An arginine projects from a β-strand of the target, with aspartates close by on either side. Its side chain can donate hydrogen bonds, pair with an acid or lie against an aromatic ring. The target is an Hsp20/alpha crystallin family protein from unclassified Halobacteriales, possibly a single domain of it, and the binder is a nanobody.

Target sequence: MTDGGAEAVDVHEYDDEIRVVADVPGTSRDRIDVRCDGRAVAIRADRDGPPFVARVDLPAYVDDGSGELQFNNGVLEVTFDRDTDPANIGFH

Starting nanobody: EVQLQASGGGLVQPGGSLRLSCAASGITVGGYIMSWYRQAPGKQREVVATITKRGSTTYQDSVEGRFTISRDMAKNTVYLQMNSLKPEDTAVYFCNAFSFESEEGEYWGQGTQVTVSS

Structure prediction before any mutation:
Amino acid sequence: MTDGGAEAVDVHEYDDEIRVVADVPGTSRDRIDVRCDGRAVAIRADRDGPPFVARVDLPAYVDDGSGELQFNNGVLEVTFDRDTDPANIGFH
Amino acid sequence: EVQLQASGGGLVQPGGSLRLSCAASGITVGGYIMSWYRQAPGKQREVVATITKRGSTTYQDSVEGRFTISRDMAKNTVYLQMNSLKPEDTAVYFCNAFSFESEEGEYWGQGTQVTVSS
């Protein structure tokens, strides 16, 4: 799998949540798109110069509508609730 | 061929309402993360509202409580209901479909103009 970029994304796993952290300088919160399908997260931010683009697989399933986004000093933090609903948990 | 046909824009007075439609062909809207974006003159494009594959919705802070994204699976169409419109909502509105599983990944519709002017 080719992740398509050199952008660094850290993923932190906790009992009840998954936290995705990225350094995204040169943009504003309204230009940051975070998309999640429950197993993966895509981050895109338009900015002066090259856009920030990153995709990361999550270590656990999350509720794809639960993302809480914080953006301070060029650091993006998105926190998702872990999804324990059996209908959403794959056996892959 | 995937097409996302956005329509429903127009000129309205402040406080008015519009409903945008995004009719999809070549994809099934339920298999994609569907979003509305907007771009005002001289500004970069920004995300306004998103509906996930599971049907969860998220909104830009400035439109939350006024705009509602929804979809009709039988009509393969995504909507943006815009209430209490303000001059700062003036922009071209675009629909977008995104999937982690699709080789293309992302599709854009052409825009529909929304103008809020007194």

The structures here are computed, and so is every effect on binding; nothing is measured. Residues are numbered sequentially along each chain, without an antibody numbering scheme.

That arginine is the target's Arg35. At the start, the binder's Ile33, Asn96, Phe98, Phe100 and Glu106 surround it. The binder's CDR2 reaches the target's Asp64, while its framework meets the target's Arg31 and Asp33. Each step edits the binder and is compared with the working design, the best so far.

## Step 1: Ile33→Tyr, Thr52→Val, Phe100→Ile

Together, Ile33→Tyr, Thr52→Val and Phe100→Ile are predicted to weaken binding severely, and the working design stays. Originally, Ile33 in CDR1 rests on the target's Arg35 to Asp37, Thr52 in CDR2 hydrogen-bonds to its Asp64, and Phe100 in CDR3 covers its Arg35 to Asp37 and Ala40 to Ala42. The variant cannot be placed reliably, so its contacts are unknown, and no single edit can be blamed.

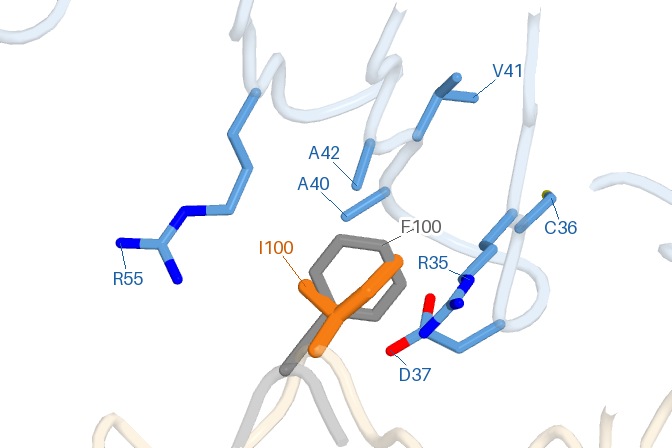
Phe100→Ile, with the old side chain in gray, the new one in orange, and target residues including Cys36, Val41 and Ala42 in blue. Dashes in these pictures mark polar contacts in a single prediction; a bond that most other predictions lack is treated as absent in the text.

## Step 2: Glu106→Tyr

With Glu106→Tyr in CDR3, predicted binding is improved, and the edit is kept. The glutamate forms a salt bridge with the target's Arg35, whereas the tyrosine lies against both Arg35 and Arg44. The binder's Ile33 backbone and Ser35 also gain hydrogen bonds to Arg35, and its Glu46 settles against the target's Asp30. The ring probably offers the arginines a broad surface while leaving Arg35 free to bond with other partners.

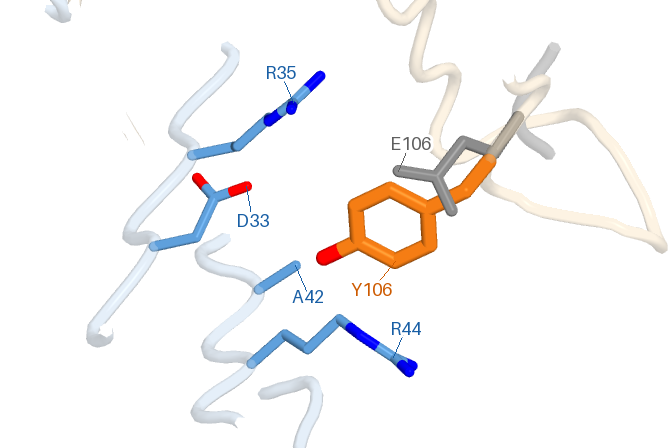
Glu106→Tyr beside the target's Asp33, Arg35, Ala42 and Arg44.

## Step 3: Thr52→Met

Thr52→Met outperforms the working design in silico and is carried forward. Threonine both touches and hydrogen-bonds to the target's Asp64; methionine keeps only the packing. That hydrogen bond appears dispensable, and a longer, flexible side chain may fit the surface better.

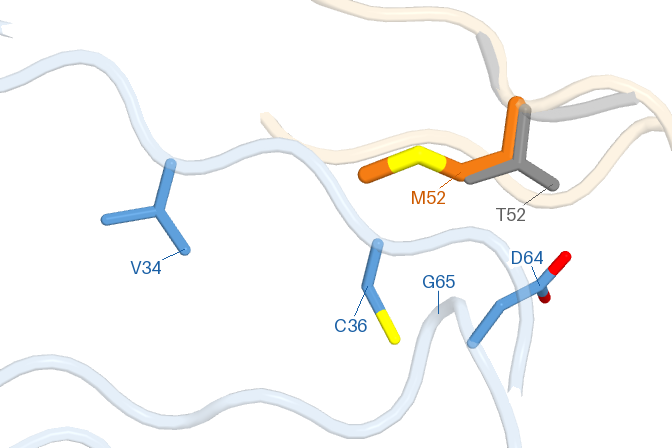
Thr52→Met near the target's Val34, Cys36, Asp64 and Gly65.

## Step 4: Glu104→Arg

Predicted binding is essentially unchanged by Glu104→Arg, which is not kept. This CDR3 glutamate has no stable partner, and the arginine only grazes the target's Arg55. The binder's Ser102 gains a backbone hydrogen bond to Arg55, without evident benefit. Reversing the charge probably matters little this far out on the rim.

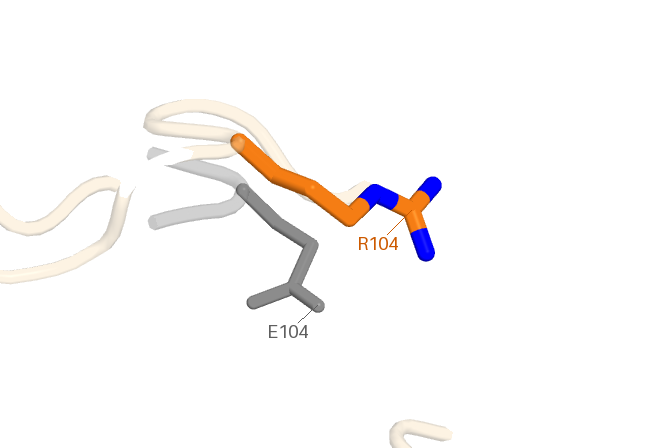
Glu104→Arg, with no target residue close enough to draw.

## Step 5: Tyr106→Glu

Tyr106→Glu scores far below the working design, so tyrosine stays. The salt bridge to the target's Arg35 returns, at the cost of the ring's packing on Arg35 and Arg44. The binder also loses the Ile33 backbone bond to Arg35 and the contact of Glu46 with the target's Asp30. This reversal supports step 2: an opposite charge is not always an arginine's best partner.

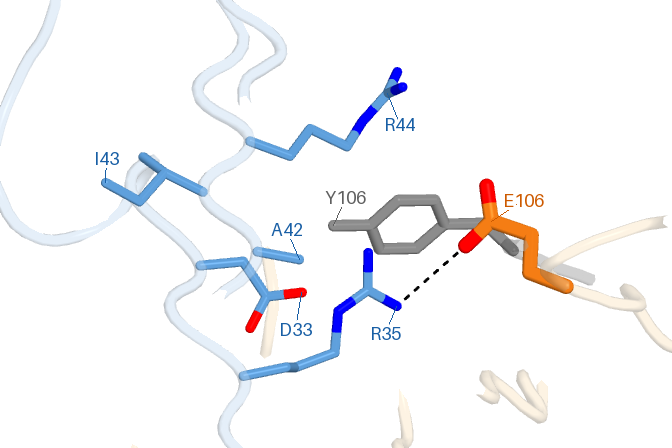
Tyr106→Glu beside the target's Arg35, Ala42, Ile43 and Arg44.

## Step 6: Phe100→Leu

Phe100→Leu is predicted to impair binding drastically and is dropped. Phenylalanine spans the target's Arg35 to Asp37 and Ala40 to Ala42, but with leucine no dependable complex emerges. Leucine is also hydrophobic, so the patch seems to need the size or flatness of a ring. The small alanines there plausibly leave room for one to lie close to the backbone.

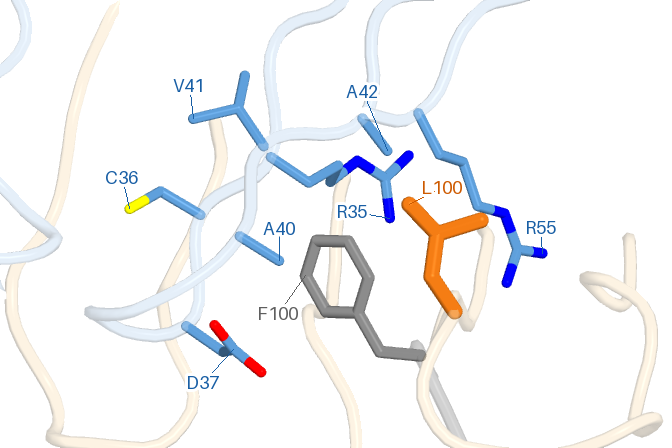
Phe100→Leu, overlaid on the working design's pose, near the target's Cys36, Asp37, Ala40, Val41 and Ala42.

## Step 7: Ser99→Trp

Ser99→Trp in CDR3 underperforms in silico, and serine is retained. Both side chains merely brush the target's Arg55, and the variant even gains a backbone hydrogen bond from the binder's Ser102 to Arg55. The contacts do not explain the loss. Perhaps a bulky ring between the binder's Phe98 and Phe100 disturbs the loop.

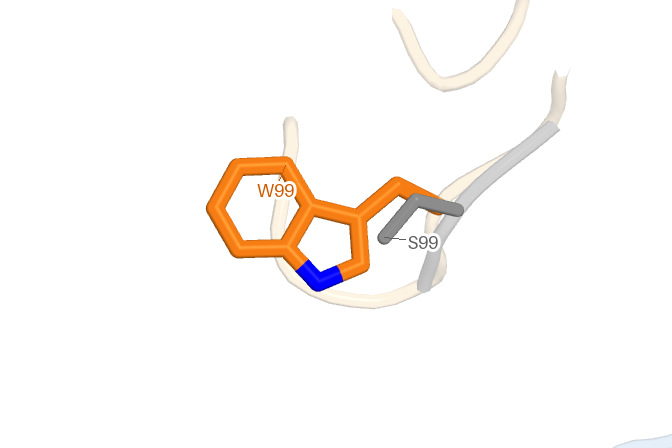
Ser99→Trp, with no target residue near enough to show.

## Step 8: Gly105→Ser

Predicted binding is reduced by Gly105→Ser, so the working design stands. This CDR3 glycine makes slight contact with the target's Arg55 and the serine makes none that lasts, while the binder's Phe98 loses its packing on Arg55. Glycine allows backbone angles that other residues resist, and the loop may rely on that freedom to position Phe98.

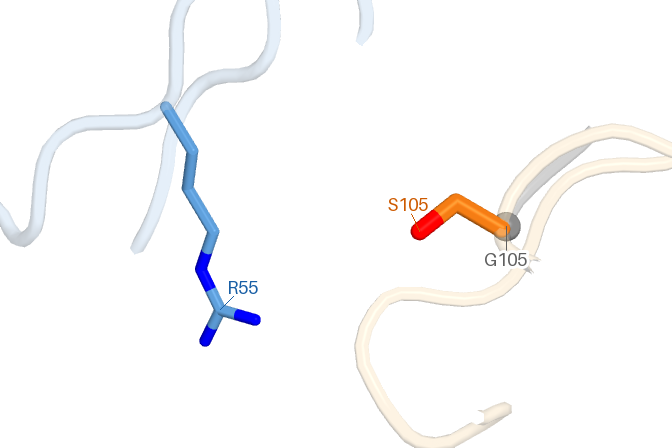
Gly105→Ser near the target's Arg55.

## Step 9: Arg54→Tyr

Arg54→Tyr in CDR2 is predicted to weaken binding greatly and is set aside. In the working design the arginine forms a salt bridge with the target's Asp64; the tyrosine variant has no trustworthy pose. Either the lost charge or a poorly fitting ring could be responsible, and this step cannot separate the two.

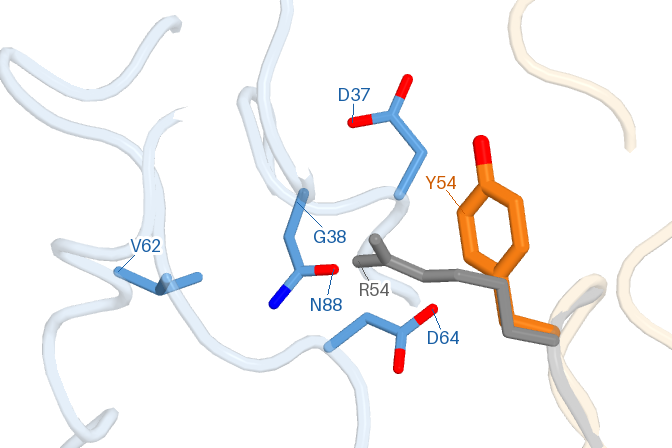
Arg54→Tyr, overlaid on the working design's pose, near the target's Asp37, Val62, Asp64 and Asn88.

## Step 10: Arg54→Ser

Arg54→Ser is predicted to strengthen binding and joins the working design. The salt bridge gives way to hydrogen bonds with the target's Asp64, involving both backbone and side chain. Positive charge is therefore unnecessary here, which suggests that tyrosine's problem is its bulk. A small polar residue may let CDR2 draw closer to the carboxylate.

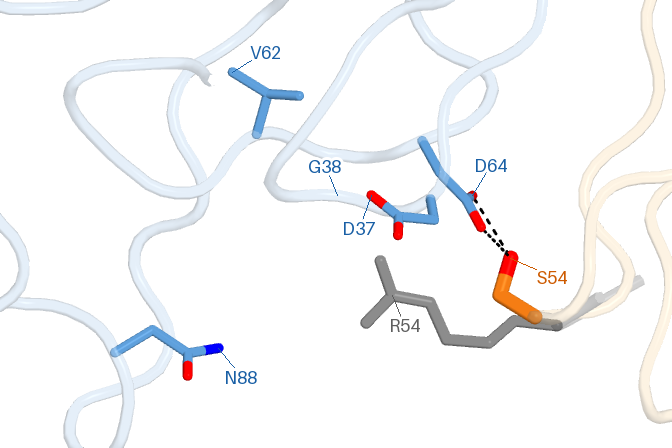
Arg54→Ser near the target's Asp37, Gly38, Val62, Asp64 and Asn88.

## Step 11: Thr28→Ile

Thr28→Ile in CDR1 scores about level with the working design and is not adopted. Neither residue makes lasting contact with the target, so the added hydrophobic surface presumably has nothing to bury itself against.

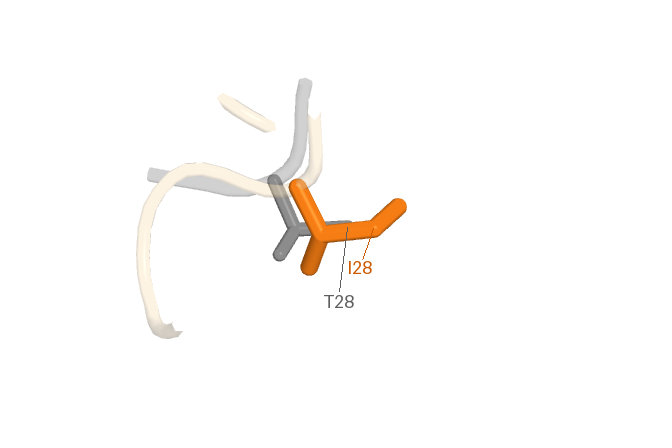
Thr28→Ile, with no target residue within drawing range.

## Step 12: Glu104→Arg

Glu104→Arg, now alongside Ser54, leaves predicted binding about the same, and glutamate stays. Neither side chain holds on to the target. Elsewhere, the binder's framework Gln44 picks up a contact with the target's Arg47, to no clear effect. As in step 4, the position seems indifferent to charge.

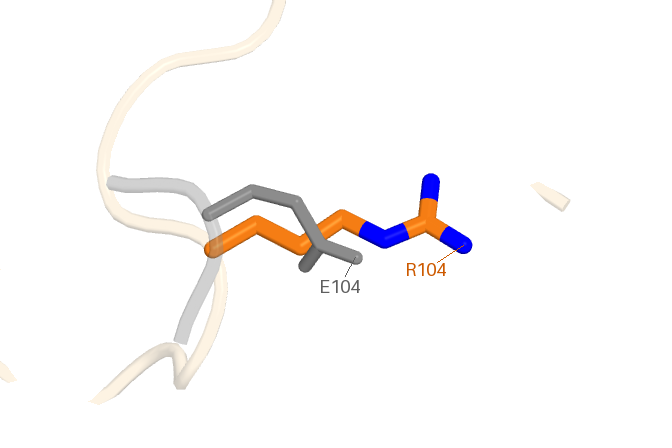
Glu104→Arg, with no target residue close enough to appear.

## Step 13: Ser54→Asp, Asn96→Leu, Phe100→Leu

The combination of Ser54→Asp, Asn96→Leu and Phe100→Leu underperforms badly in silico and is discarded. Beforehand, Ser54 hydrogen-bonds to the target's Asp64, Asn96 in CDR3 hydrogen-bonds to its Arg35, and Phe100 covers its usual patch. Afterwards, the placement is too uncertain to read. Asp54 could repel Asp64 and leucine has no side-chain group for hydrogen bonding, but Phe100→Leu alone causes a large predicted loss, so the other edits cannot be judged.

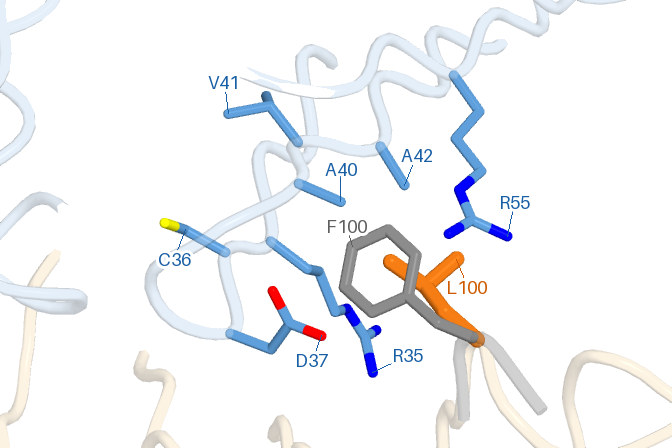
Phe100→Leu, overlaid on the working design's pose, beside the target's Arg35, Cys36, Ala42 and Arg55.

## Step 14: Ser99→Met

Ser99→Met makes no appreciable difference to predicted binding and is not carried forward. Serine now has no steady partner, and methionine only skims the target's Arg55. The position seems to tolerate a flexible chain better than tryptophan's rigid rings, while gaining little from it.

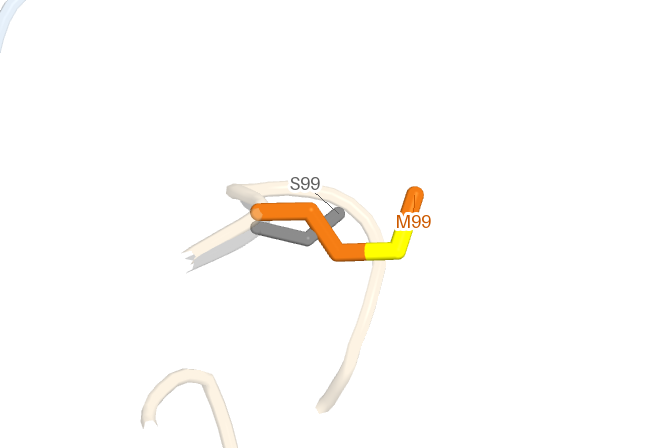
Ser99→Met, with no target residue near enough to draw.

## Step 15: Thr28→Ile, Val29→Ser, Ser99→Met

Made together, Thr28→Ile, Val29→Ser and Ser99→Met are predicted to improve binding, and all are kept. The two CDR1 positions lack stable target contacts before and after, and Met99 only just reaches the target's Arg55. The gains lie elsewhere: the binder's Met52 now packs against the target's Arg35, and backbone hydrogen bonds link Asn96 to Arg35 and the binder's Glu103 to Arg55.

The effect is probably indirect, through loop shape. Ile28 and Met99 are each neutral alone, but Ser29 is never tested separately, so it could be acting by itself or with them.

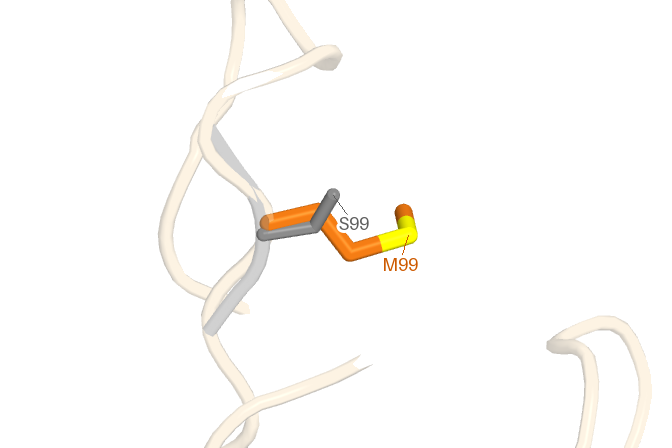
Ser99→Met, with no target residue in range to be shown.

## Step 16: Ile33→Tyr, Ser56→Tyr, Phe100→Ile

Predicted binding is sharply reduced by Ile33→Tyr, Ser56→Tyr and Phe100→Ile, and none is kept. In the working design, Ile33 packs on the target's Arg35 and bonds to it through the backbone, Ser56 in CDR2 hydrogen-bonds to the target's Asp64, and Phe100 covers the neighbouring strands. No convincing pose is found for the variant. Losing the Phe100 ring is a likely contributor given step 6, though the tyrosines may also crowd the interface.

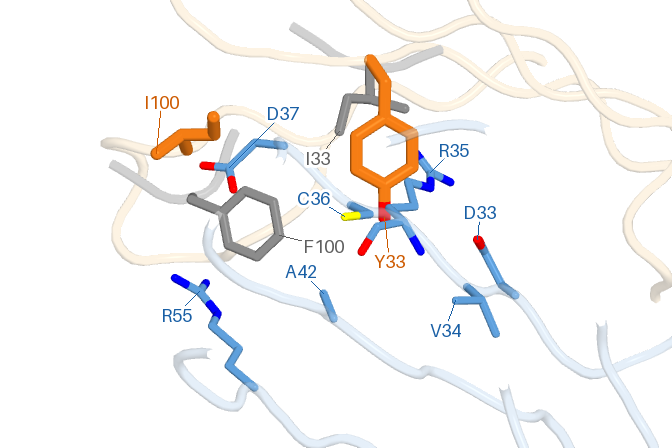
Phe100→Ile and Ile33→Tyr, overlaid on the working design's pose, near the target's Arg35, Cys36, Asp37 and Ala42.

## Step 17: Ser56→Asn, Ser102→Asp, Tyr106→Leu

The variant with Ser56→Asn, Ser102→Asp and Tyr106→Leu scores far below the working design, which stays. Ser56 normally bonds to the target's Asp64, the Ser102 backbone to its Arg55, and Tyr106 lies against its Arg35 and Arg44. The variant's pose is unreliable, so their fate is unknown. Removing the tyrosine is a reasonable suspect after step 5, but no edit here is isolated.

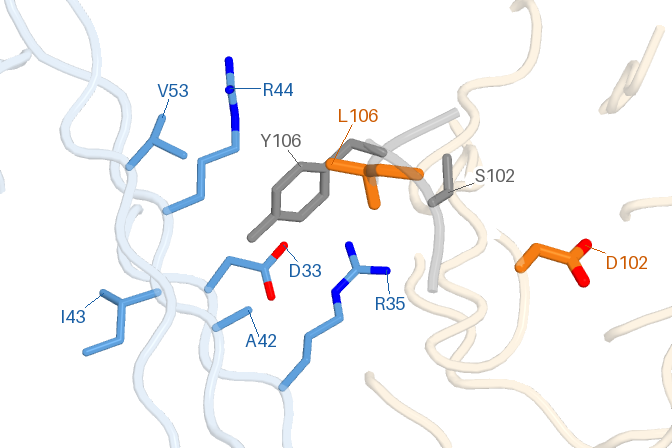
Tyr106→Leu and Ser102→Asp, overlaid on the working design's pose, near the target's Arg35, Ala42, Arg44 and Val53.

## What this target wants

The best design comes from step 15 and carries Thr28→Ile, Val29→Ser, Thr52→Met, Arg54→Ser, Ser99→Met and Glu106→Tyr. It scores far above the start, with a confidently modelled interface.

Final nanobody: EVQLQASGGGLVQPGGSLRLSCAASGIISGGYIMSWYRQAPGKQREVVATIMKSGSTTYQDSVEGRFTISRDMAKNTVYLQMNSLKPEDTAVYFCNAFMFESEEGYYWGQGTQVTVSS

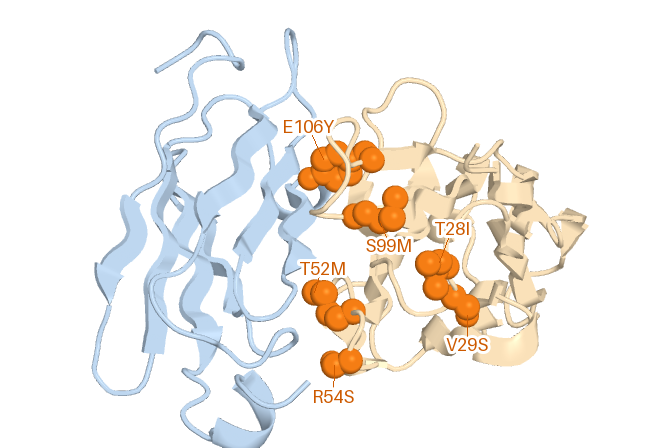
The whole final complex, with the target in pale blue, the binder in pale orange and side chains that differ from the start as orange spheres.

The predictions favor enclosing the target's Arg35 with aromatic rings and neutral hydrogen-bond partners. The best-supported rings are the binder's Phe100, over the target's Arg35 to Asp37 and Ala40 to Ala42, and Tyr106, against the target's Arg35 and Arg44. The binder's Ile33, Ser35, Asn96 and Phe98 complete the enclosure, though none is tested alone.

At the target's Asp64, the predictions favor a flexible methionine at binder position 52 and a small hydrogen-bonding serine at 54, accompanied by Ser56. The binder's framework adds untested contacts, including Tyr37 with the target's Asp33, Arg45 with its Asp46, and Asp61 with its Arg29.

On the binder, the predictions argue against leucine at 100, glutamate at 106, bulky rings at 54 or 99, and serine in place of Gly105. Charge at 104 matters little. Against this acidic target, the modelled designs do better when close packing and neutral hydrogen bonds replace the salt bridges at binder positions 54 and 106.